# Reading a Nanobody Interface on a UxaA Family Hydrolase

The most distinctive residue of this site is an arginine on a strand: a long, positively charged side chain with many greasy neighbours. It belongs to a UxaA family hydrolase from *Escherichia coli*, and the sequence here may be one domain of that protein. The binder is a nanobody. Every structure and outcome below is computed, not measured, so whether any of these designs really binds is unknown.

Target sequence: MNKTPILKLNNSDDVVIARTELPAGSWLESESMETRDLIPAGHKIALRDIPAGSAVKRYGQIIGFATRDIRQGEHIHVHNLGNRVDTTQHRKT

Starting nanobody sequence: QVQLQESGGGLVQAGGSLRLSCAASGRTFSIYDMGWFRQAPGKEREFVATVEALLGTTVYADFVKGRFTLSRDNAKNMVYLQMNSLKPEDTAVYYCGATDGDIVPGREGFVRYWGQGTQVTVSS

This is the structural model for those sequences.
């Protein structure tokens, strides 16, 4: 491992950020884990298993909710992260 | 394939206010994290604020100290930076940035699309 290929922005986060594109199966030494997907540069990687419906944190803040079960090492983006909290009666975003 | 255009810069006296706007073109604006960065003469470009795509959660640089408010209007493909209580040290070119990944403080290289910038000058 030449350089840490991820950024951890807050100790309470559920994600780390890929510094460069990471192929599936990349070993992340600092986190003792492996990526499960291709992770584009600047995108989120799950640090732990996250059950469907759970809040996901980055920068110590909730940024969305898992729309399906997420496994450690998966790419987190719009396919598995959504806005389940919507206070309008007729609209979802 | 996203184009960004800033507006609203100008000259203002210390203690004054400006509202910067960033117009985005593109069908997928709602999935992008949006942010503002600035670059003062002789300094590196620095993070100002970001607004997250899904929940609209905002993160501000520490120097903002509650003076700036970032908002987004997905219906109009607009991002706004309301800048209050301006100080001479806020003088800089302000850049709007966007990415379908994450905007990370201190990591401007993750920004995929940049505007051309708008000058803000705060006189003492």
């Amino acid at each position: 491992m030449n350089k840490t290929p991820i950024l951890k922005l807050n100790n309470s986060d559920d994600v780390v950020i890929a510094r460069t594109e990471l192929p599936a199966g990349s070993w992340l030494e600092s986190e003792s884990m492996e990526t499960r997907d291709l992770i584009p540069a600047g995108h989120k990687i799950a640090l732990r298993d996250i059950p469907a419906g759970s809040a996901v944190k980055r920068y110590g803040q909730i940024i969305g909710f898992a729309t399906r079960d997420i496994r450690q090492g998966e790419h987190i983006h719009v396919h598995n992260l959504g806005n389940r909290v919507d206070t309008t009666q007729h609209r979802k975003t | 394939q996203v184009q960004l255009q800033e507006s609203g810069g100008g000259l203002v006296q210390a203690g004054g206010s400006l509202r910067l706007s960033c117009a985005a073109s593109g069908r997928t604006f709602s999935i992008y994290d949006m942010g503002w960065f600035r670059q003062a003469p002789g300094k590196e470009r620095e993070f100002v604020a970001t607004v997250e795509a899904l929940l609209g959660t905002t993160v501000y640089a520490d120097f903002v100290k509650g003076r700036f408010t970032l908002s987004r209007d997905n219906a109009k493909n607009m991002v706004y930076l309301q800048m209050n209580s301006l100080k001479p040290e806020d003088t800089a070119v302000y850049y709007c940035g966007a990415t379908d990944g994450d905007i990370v403080p201190g990591r401007e290289g993750f920004v995929r699309y940049w505007g051309q910038g708008t000058q803000v000058t705060v006189s003492s």

Numbering simply counts along each chain as shown, not by an antibody scheme. The arginine is the target's Arg58. Near it lie a second positive residue, Lys44, and greasy ones such as Ile17, Ile62, Ile63 and Phe65. The starting nanobody meets Arg58 with two acids, Asp33 in CDR1 and Asp102 in CDR3. Asp102 also forms a salt bridge with Lys44 and a backbone-to-backbone hydrogen bond with Gly42. CDR2 covers Gln61 to Gly64, and the rest of CDR3 reaches Leu7, Leu9 and Ile17. The starting design is the first current lead.

## Round 1: threonine 57 to valine, glycine 101 to glutamine, phenylalanine 110 to glutamate

In the binder's CDR2, Thr57 rests against the target's Gln61. In CDR3, Gly101 only grazes Gly42 and His43, while Phe110 lies against Leu7, Ile17, Arg19 and Gly42. What happens when all three mutations are made together?

The variant is far less likely to bind, by the model, and the current lead stays. It has no pose reliable enough to show new contacts. Glutamate may be a poor fit because it puts a charge beside greasy Leu7 and Ile17, but the three mutations cannot be separated.

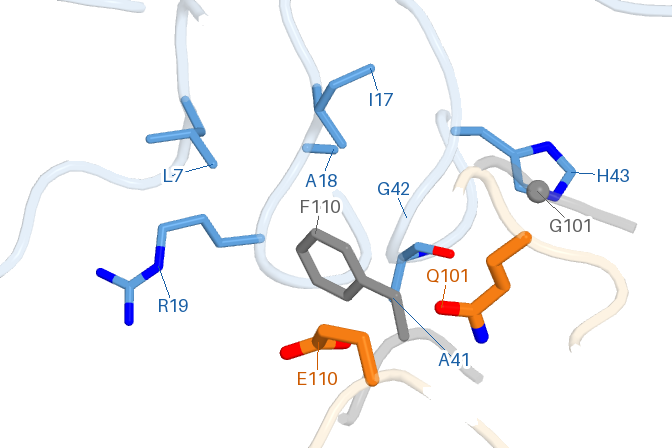
Close-up of the binder's phenylalanine 110 to glutamate and glycine 101 to glutamine, old side chains gray and new ones orange, with target residues including Leu7, Ile17, Arg19 and Gly42 in blue. Each close-up shows one of several predicted models, with close polar atoms joined by dashes; some don't hold up in repeat predictions, and the text doesn't count them.

## Round 2: glycine 101 to serine, phenylalanine 110 to leucine

The same two CDR3 positions change again in the current lead: Gly101, just within reach of the target's Gly42 and His43, and Phe110, set against Leu7, Ile17, Arg19 and Gly42. Do a small polar residue and a smaller greasy one serve better?

The pair underperforms the current lead by a wide margin in silico, so neither mutation is kept. Again the contacts cannot be read with confidence. Serine may crowd a spot where glycine has no side chain, though leucine's share is unknown.

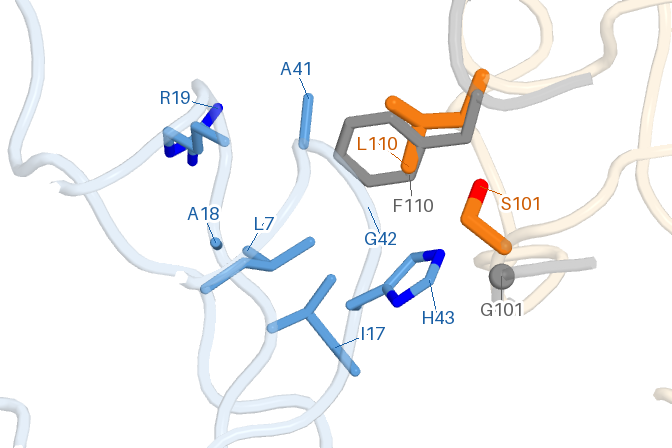
Close-up of the binder's phenylalanine 110 to leucine and glycine 101 to serine, with target residues including Leu7, Ile17, Gly42 and His43.

## Round 3: leucine 54 to phenylalanine, phenylalanine 110 to isoleucine

Leu54 in the binder's CDR2 sits against the target's Leu81 and Gly82. Phe110 still holds its place by Leu7, Ile17, Arg19 and Gly42. Can an aromatic ring move into CDR2 while one leaves CDR3?

The variant ranks worse, and the current lead is unchanged. The model commits to no clear placement for either new side chain. Both remain greasy, so a loss of greasy character is not the answer, and the contacts do not explain the result.

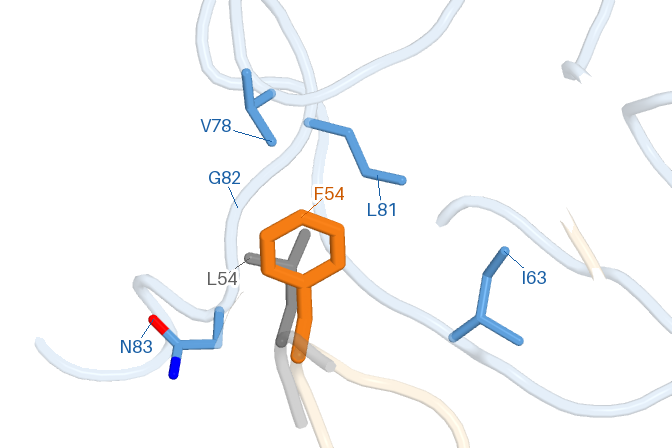
Close-up of the binder's leucine 54 to phenylalanine, with target residues Ile63, Val78, Leu81, Gly82 and Asn83.

## Round 4: leucine 54 to valine, isoleucine 103 to asparagine, proline 105 to alanine

Leu54 covers the target's Leu81 and Gly82, and Pro105 in CDR3 rests on Tyr59. Ile103, also in CDR3, has no steady contact with the target. How does the current lead fare with all three replaced?

It is predicted to bind much worse, and the mutations are dropped. No dependable interface emerges. Valine and alanine are both smaller than the residues they replace, so thinner packing is a possible cause, with asparagine's part unresolved.

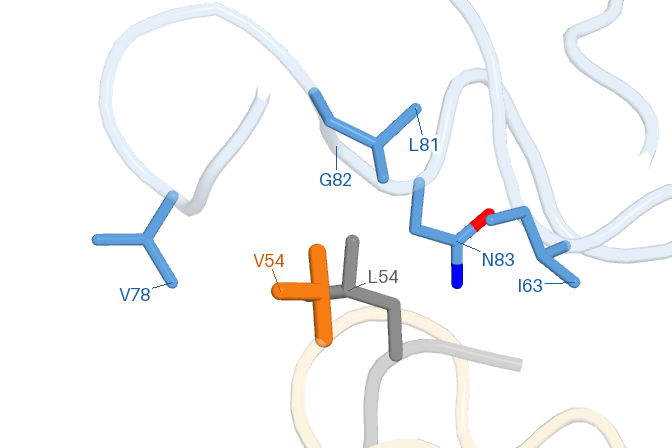
Close-up of the binder's leucine 54 to valine, with target residues Ile63, Val78, Leu81, Gly82 and Asn83.

## Round 5: aspartate 100 to tyrosine, phenylalanine 110 to histidine

Asp100 in the binder's CDR3 uses its backbone, not its side chain, to hydrogen-bond the target's His77. Phe110 lines up with Leu7, Ile17, Arg19 and Gly42. Would a larger residue at 100 and a more polar ring at 110 help?

By the model, the interaction becomes much weaker, and the current lead remains. The new contacts are too uncertain to describe. Histidine is more polar than phenylalanine and may suit Leu7 and Ile17 less well, but tyrosine changes at the same time.

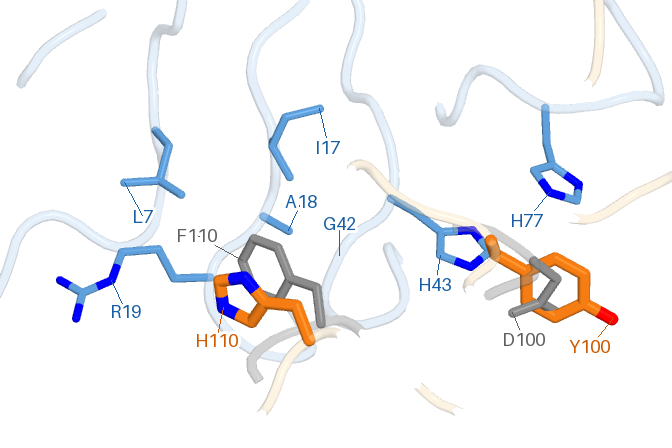
Close-up of the binder's phenylalanine 110 to histidine and aspartate 100 to tyrosine, the variant laid onto the earlier design's pose, with target residues including Leu7, Ile17, Gly42 and His77.

## Round 6: aspartate 33 to tryptophan, glycine 101 to threonine, arginine 107 to glycine

The binder's Asp33 forms a salt bridge with the target's Arg58. Gly101 skims Gly42 and His43. Arg107 in CDR3 touches Leu7 but brings its positive charge close to that of Arg19. What does this triple mutation do to the current lead?

It ranks far worse and is not carried forward. The modelled pose is too unsure to give contacts. Tryptophan has no negative charge to offer Arg58, which is a likely part of the loss, although the other two mutations may contribute.

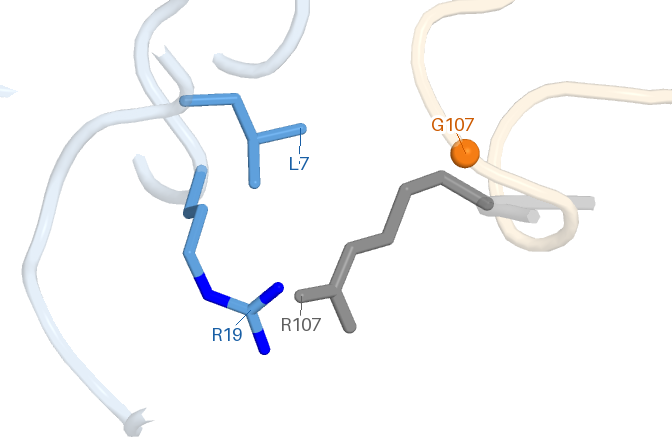
Close-up of the binder's arginine 107 to glycine, with target residues Leu7 and Arg19.

## Round 7: aspartate 100 to threonine, phenylalanine 110 to methionine

Asp100 offers the target's His77 a backbone hydrogen bond, and Phe110 contacts Leu7, Ile17, Arg19 and Gly42. Can threonine and the flexible, greasy methionine take over in the current lead?

The variant is much less likely to bind, by the model, so the lead stands. There is no trustworthy pose to inspect. Threonine has a backbone too, and methionine is still greasy, so the known contacts do not explain so large a drop.

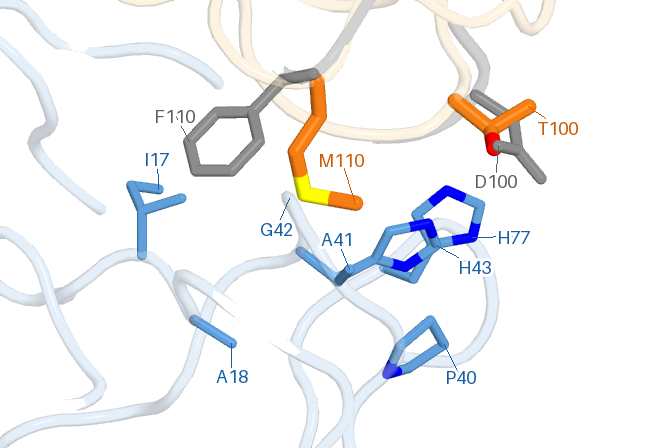
Close-up of the binder's phenylalanine 110 to methionine and aspartate 100 to threonine, the variant laid onto the earlier design's pose, with target residues including Ile17, Ala41, Gly42 and His77.

## Round 8: leucine 54 to asparagine, isoleucine 103 to glutamate

The binder's Leu54 again faces the target's Leu81 and Gly82, while Ile103 makes no lasting contact. Is there room for polar chemistry at both positions?

In silico, the double mutant underperforms badly, and the current lead is kept. Its contacts remain unresolved. Polar asparagine is probably a poorer partner than leucine for greasy Leu81, but glutamate 103 cannot be ruled out as a cause.

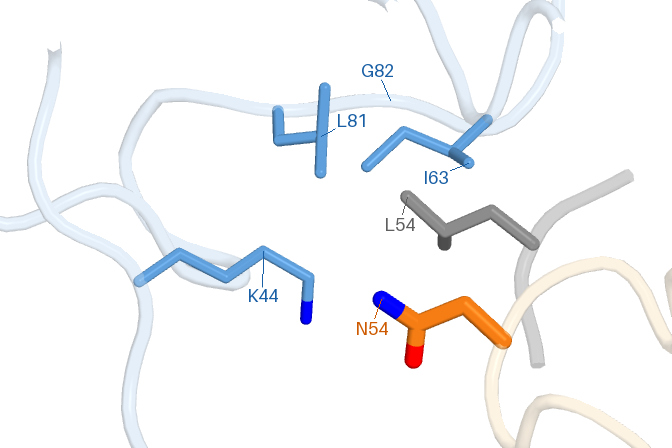
Close-up of the binder's leucine 54 to asparagine, with target residues Lys44, Ile63, Leu81 and Gly82.

## Round 9: aspartate 100 to glycine, aspartate 102 to glutamate, phenylalanine 110 to leucine

Asp102 is the binder's busiest CDR3 residue: it forms salt bridges with the target's Lys44 and Arg58, packs beside Ile17, and shares a backbone hydrogen bond with Gly42. Asp100 bonds His77 through its backbone, and Phe110 meets Leu7, Ile17, Arg19 and Gly42. What if all three change?

The modelled interaction gets far weaker, and none of the mutations is adopted. No firm contacts can be assigned. Glutamate keeps the negative charge but is longer, so it may not fit Asp102's place; the trial does not isolate that effect.

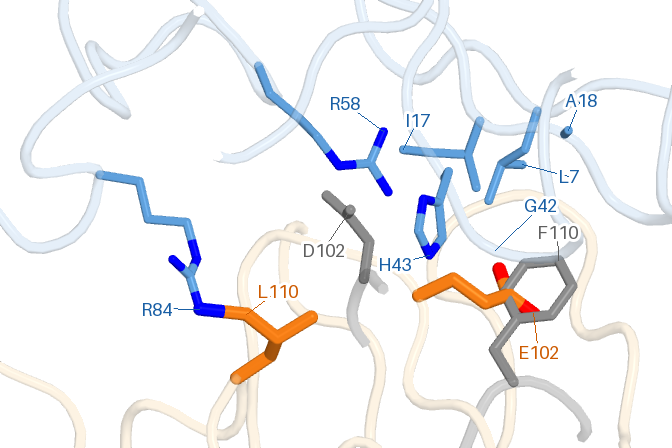
Close-up of the binder's aspartate 102 to glutamate and phenylalanine 110 to leucine, with target residues including Ile17, Gly42, His43 and Arg58.

## Round 10: glutamate 52 to glutamine, phenylalanine 110 to leucine

Glu52 in the binder's CDR2 lies against the target's Ile63. Phe110 spans Leu7, Ile17, Arg19 and Gly42. Does the current lead gain or lose when glutamate gives up its charge and phenylalanine its ring?

This variant outperforms the lead in silico and replaces it, carrying both mutations. Gln52 still lies against Ile63, and its side chain now hydrogen-bonds that residue's backbone. Leu110 keeps only Gly42. The added hydrogen bond may help, but the round does not separate the two mutations.

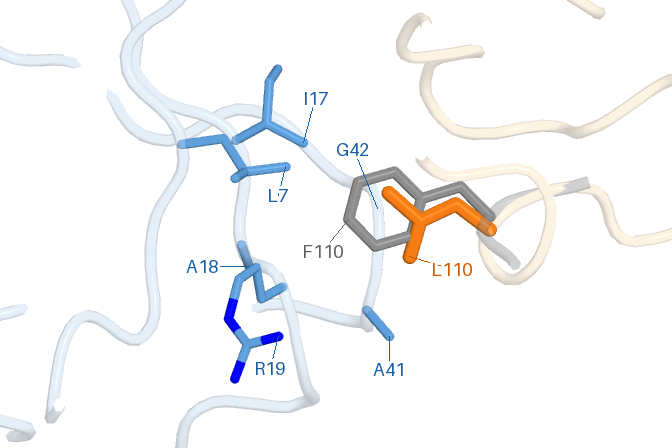
Close-up of the binder's phenylalanine 110 to leucine, with target residues Leu7, Ile17, Ala18, Arg19, Ala41 and Gly42.

## Round 11: leucine 54 to methionine, threonine 58 to aspartate

In the new lead, Leu54 covers the target's Leu81 and Gly82, and Thr58 in CDR2 makes a backbone hydrogen bond to Gln61. How does a longer greasy residue combine with a new negative charge?

The pair is predicted to bind worse, so the current lead holds. Met54 keeps Leu81 and Gly82 and adds Val78. Asp58, however, loses the hydrogen bond and merely brushes Gln61, and Thr57 loses its contact there too. That weaker hold on Gln61 is the likelier cause.

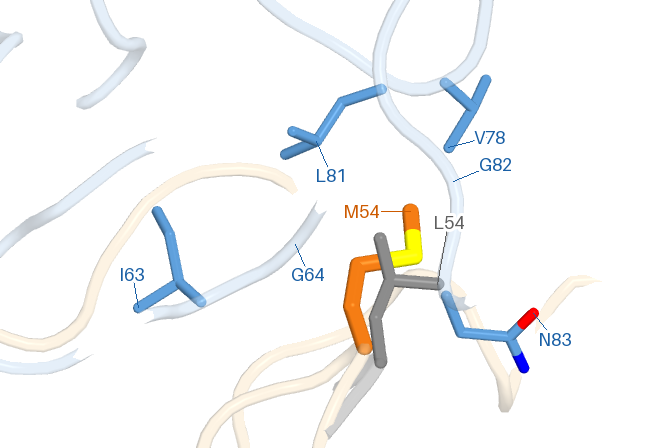
Close-up of the binder's leucine 54 to methionine, with target residues including Val78, Leu81, Gly82 and Asn83.

## Round 12: aspartate 100 to alanine, leucine 110 to phenylalanine

The lead's Asp100 bonds the target's His77 through its backbone, and Leu110 touches Gly42. Does restoring the ring at 110, with alanine at 100, improve matters?

The variant ranks worse and is set aside. Ala100 keeps the bond to His77, Phe110 regains Leu7, Ile17 and Arg19 alongside Gly42, and Gly101 gains a backbone hydrogen bond to His43. Only Thr57's contact with Gln61 disappears. The longer list of contacts does not explain the decline.

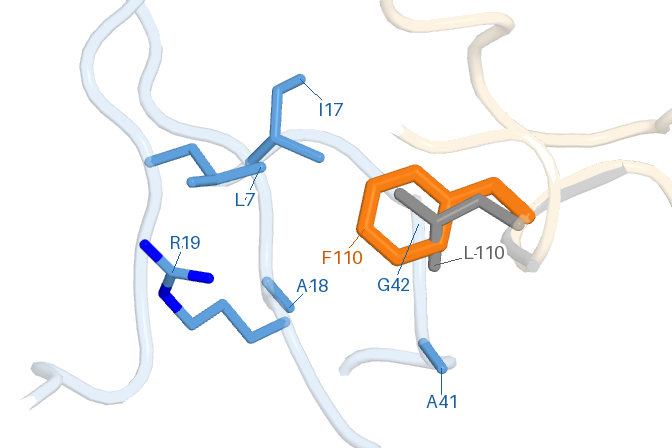
Close-up of the binder's leucine 110 to phenylalanine, with target residues Leu7, Ile17, Ala18, Arg19, Ala41 and Gly42.

## Round 13: aspartate 33 to glutamate, leucine 55 to methionine

Asp33 forms a salt bridge with the target's Arg58. Leu55 in the binder's CDR2 nestles among Ile62, Ile63, Gly64 and Asn83. What follows when each becomes a longer residue of similar character?

The modelled interaction gets stronger, and both mutations join the current lead. Glu33 preserves the salt bridge. Met55 gives up Ile62 but reaches Phe65, keeping Ile63, Gly64 and Asn83. Greasy contact with Phe65 may favor the change, though glutamate could matter as much.

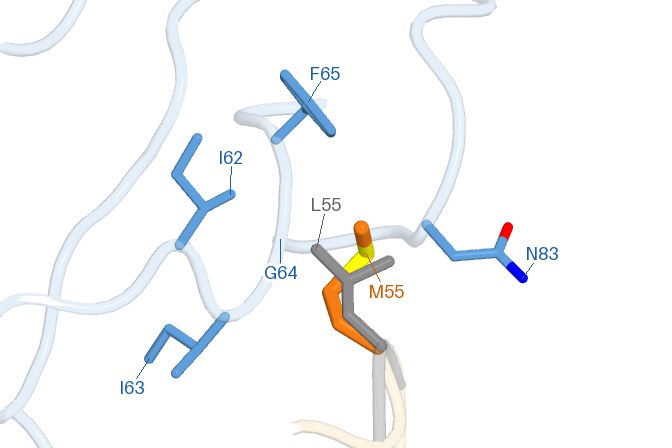
Close-up of the binder's leucine 55 to methionine, with target residues Ile62, Ile63, Gly64, Phe65 and Asn83.

## Round 14: isoleucine 31 to asparagine, arginine 107 to leucine

The binder's Ile31, in CDR1, leans on the target's Val78. Arg107 touches Leu7 with its charge near that of Arg19. Is the lead better off with a polar residue at 31 and a greasy one at 107?

It is less likely to bind, by the model, and the lead is unchanged. Asn31 still meets Val78, Leu107 spreads over Leu7, Ile17 and Arg19, and Thr57 gains a side-chain hydrogen bond to Ile62's backbone. Meanwhile Val104 loses Leu7 and Leu110 loses Gly42. Polar asparagine may suit greasy Val78 poorly, but the evidence is mixed.

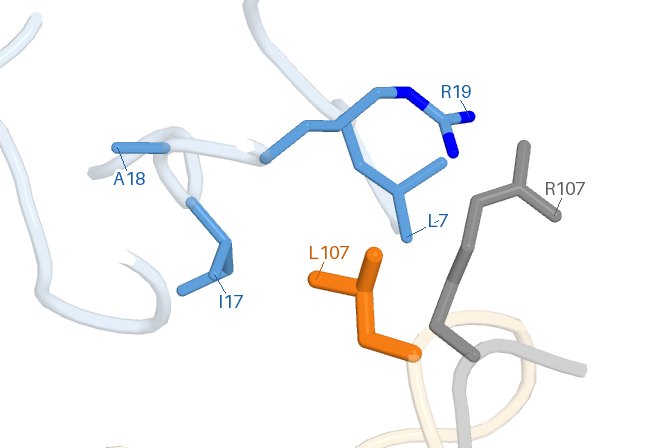
Close-up of the binder's arginine 107 to leucine, with target residues Leu7, Ile17, Ala18 and Arg19.

## Round 15: methionine 55 to tyrosine, valine 59 to glutamine, arginine 107 to glycine

Met55 contacts the target's Ile63, Gly64, Phe65 and Asn83. Val59, at the end of the binder's CDR2 contacts, rests on Tyr59. Arg107 touches Leu7 near like-charged Arg19. Where does this triple mutation leave the current lead?

It ranks better and becomes the lead, with all three mutations. Tyr55 keeps its partners and adds Ile62. Gln59 meets Tyr59 and Gln61, and its side chain hydrogen-bonds Arg58, including the backbone. Gly107 scarcely reaches Leu7. Nearby, Thr57 bonds Ile62's backbone, Val104 gains Arg58, Leu54 trades Leu81 and Gly82 for Val78, and Ile31 loses Val78. Glutamine's polar bonds, unavailable to valine, may contribute, but no single mutation earns the credit.

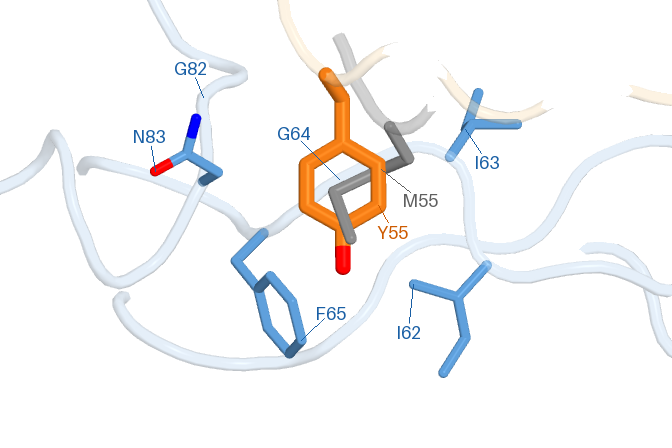
Close-up of the binder's methionine 55 to tyrosine, with target residues Ile62, Ile63, Gly64, Phe65, Gly82 and Asn83.

## Round 16: aspartate 100 to asparagine, glycine 106 to leucine, leucine 110 to valine

All three positions are in the lead's CDR3. Asp100 makes its backbone bond to the target's His77, Gly106 brushes Leu7 and Arg19, and Leu110 now contacts Arg19, Ala41 and Gly42. Can this loop absorb the changes?

The variant is predicted to bind far worse, and the lead survives intact. The new arrangement cannot be read with confidence. Leucine 106 adds bulk where glycine had none, so crowding is plausible, though unproven with three mutations together.

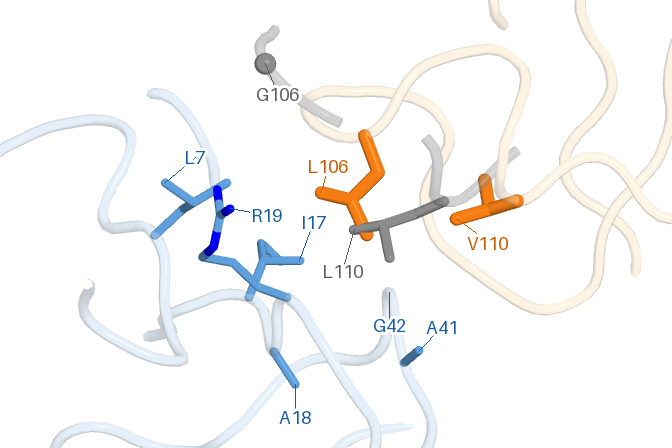
Close-up of the binder's leucine 110 to valine and glycine 106 to leucine, with target residues including Leu7, Ile17, Arg19 and Gly42.

## Round 17: tyrosine 55 to leucine, glutamine 59 to valine

The lead's Tyr55 touches the target's Ile62, Ile63, Gly64, Phe65 and Asn83. Gln59 hydrogen-bonds Arg58 and lies against Tyr59 and Gln61. Are the ring and the polar side chain needed?

Without them the design ranks worse, and the lead stays. Leu55 loses Phe65, and Val59 keeps its packing but not its hydrogen bonds. Leu54 regains Leu81 and Gly82, while Thr58 loses its backbone bond to Gln61. The lost hydrogen bonds are a reasonable explanation, shared with the lost ring.

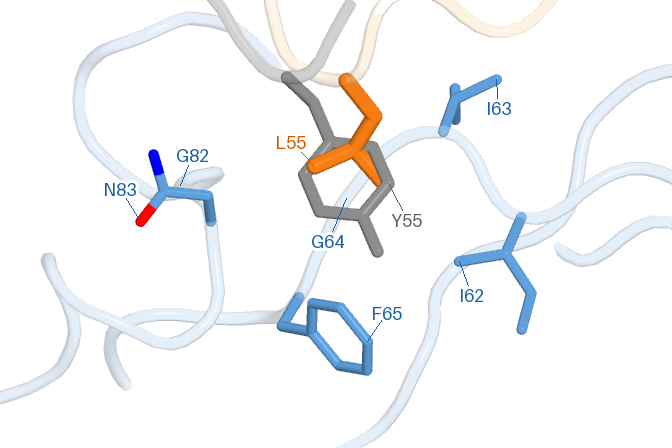
Close-up of the binder's tyrosine 55 to leucine, with target residues Ile62, Ile63, Gly64, Phe65, Gly82 and Asn83.

## The design that stands at the end

The overall best is the variant from round 15, which ranks far better than the starting design. It differs by glutamate 33, glutamine 52, tyrosine 55, glutamine 59, glycine 107 and leucine 110.

Final nanobody sequence: QVQLQESGGGLVQAGGSLRLSCAASGRTFSIYEMGWFRQAPGKEREFVATVQALYGTTQYADFVKGRFTLSRDNAKNMVYLQMNSLKPEDTAVYYCGATDGDIVPGGEGLVRYWGQGTQVTVSS

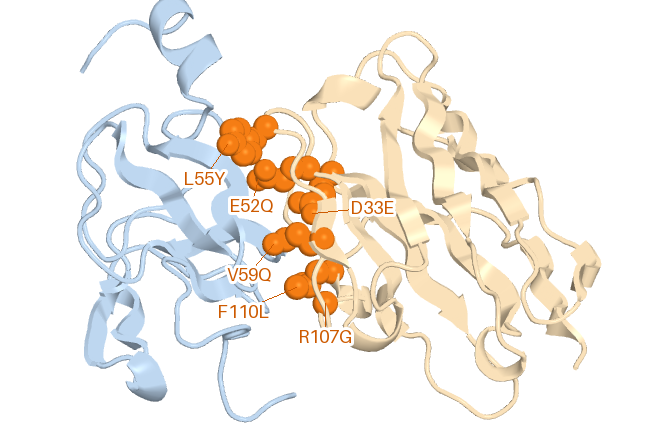
The whole final complex, target pale blue and binder pale orange, with the side chains that differ from the start shown as orange spheres.

## What this target wants from a binder

The predictions favor acids facing the target's positive patch. Position 33 carries a negative charge in every lead, bridging Arg58, and Asp102 serves both Arg58 and Lys44. Tryptophan 33 and glutamate 102 appear only in losing combinations.

In CDR2, position 55 favors a broad, mostly greasy side chain across Ile62 to Phe65; tyrosine is in the best design, though it was never tested alone. Positions 52 and 59 favor glutamine, which can hydrogen-bond the strand while packing against it. Thr57 and Thr58 are best kept for their hold on Gln61 and Ile62. Leu54 is also worth keeping, since phenylalanine, valine, asparagine and methionine all arrive with losses, always in company.

In CDR3, the predictions favor keeping Asp100, even though its bond to His77 comes from the backbone and survives in alanine; the contacts do not show why. Glycine looks prudent at 101 and 106, where every added side chain comes with a large loss. Val104 and Pro105 add packing against Leu9, Ile17, Arg58 and Tyr59. Position 107 is less settled: glycine appears in both a losing and a winning combination. So is 110, where leucine succeeds only alongside glutamine 52, and more contact from phenylalanine does not rescue round 12.

What to avoid, then, is losing the acids that face Arg58, putting polar or charged groups against the greasy patches, and adding bulk at the glycines. Because every round combines mutations, these are predicted preferences rather than proven rules.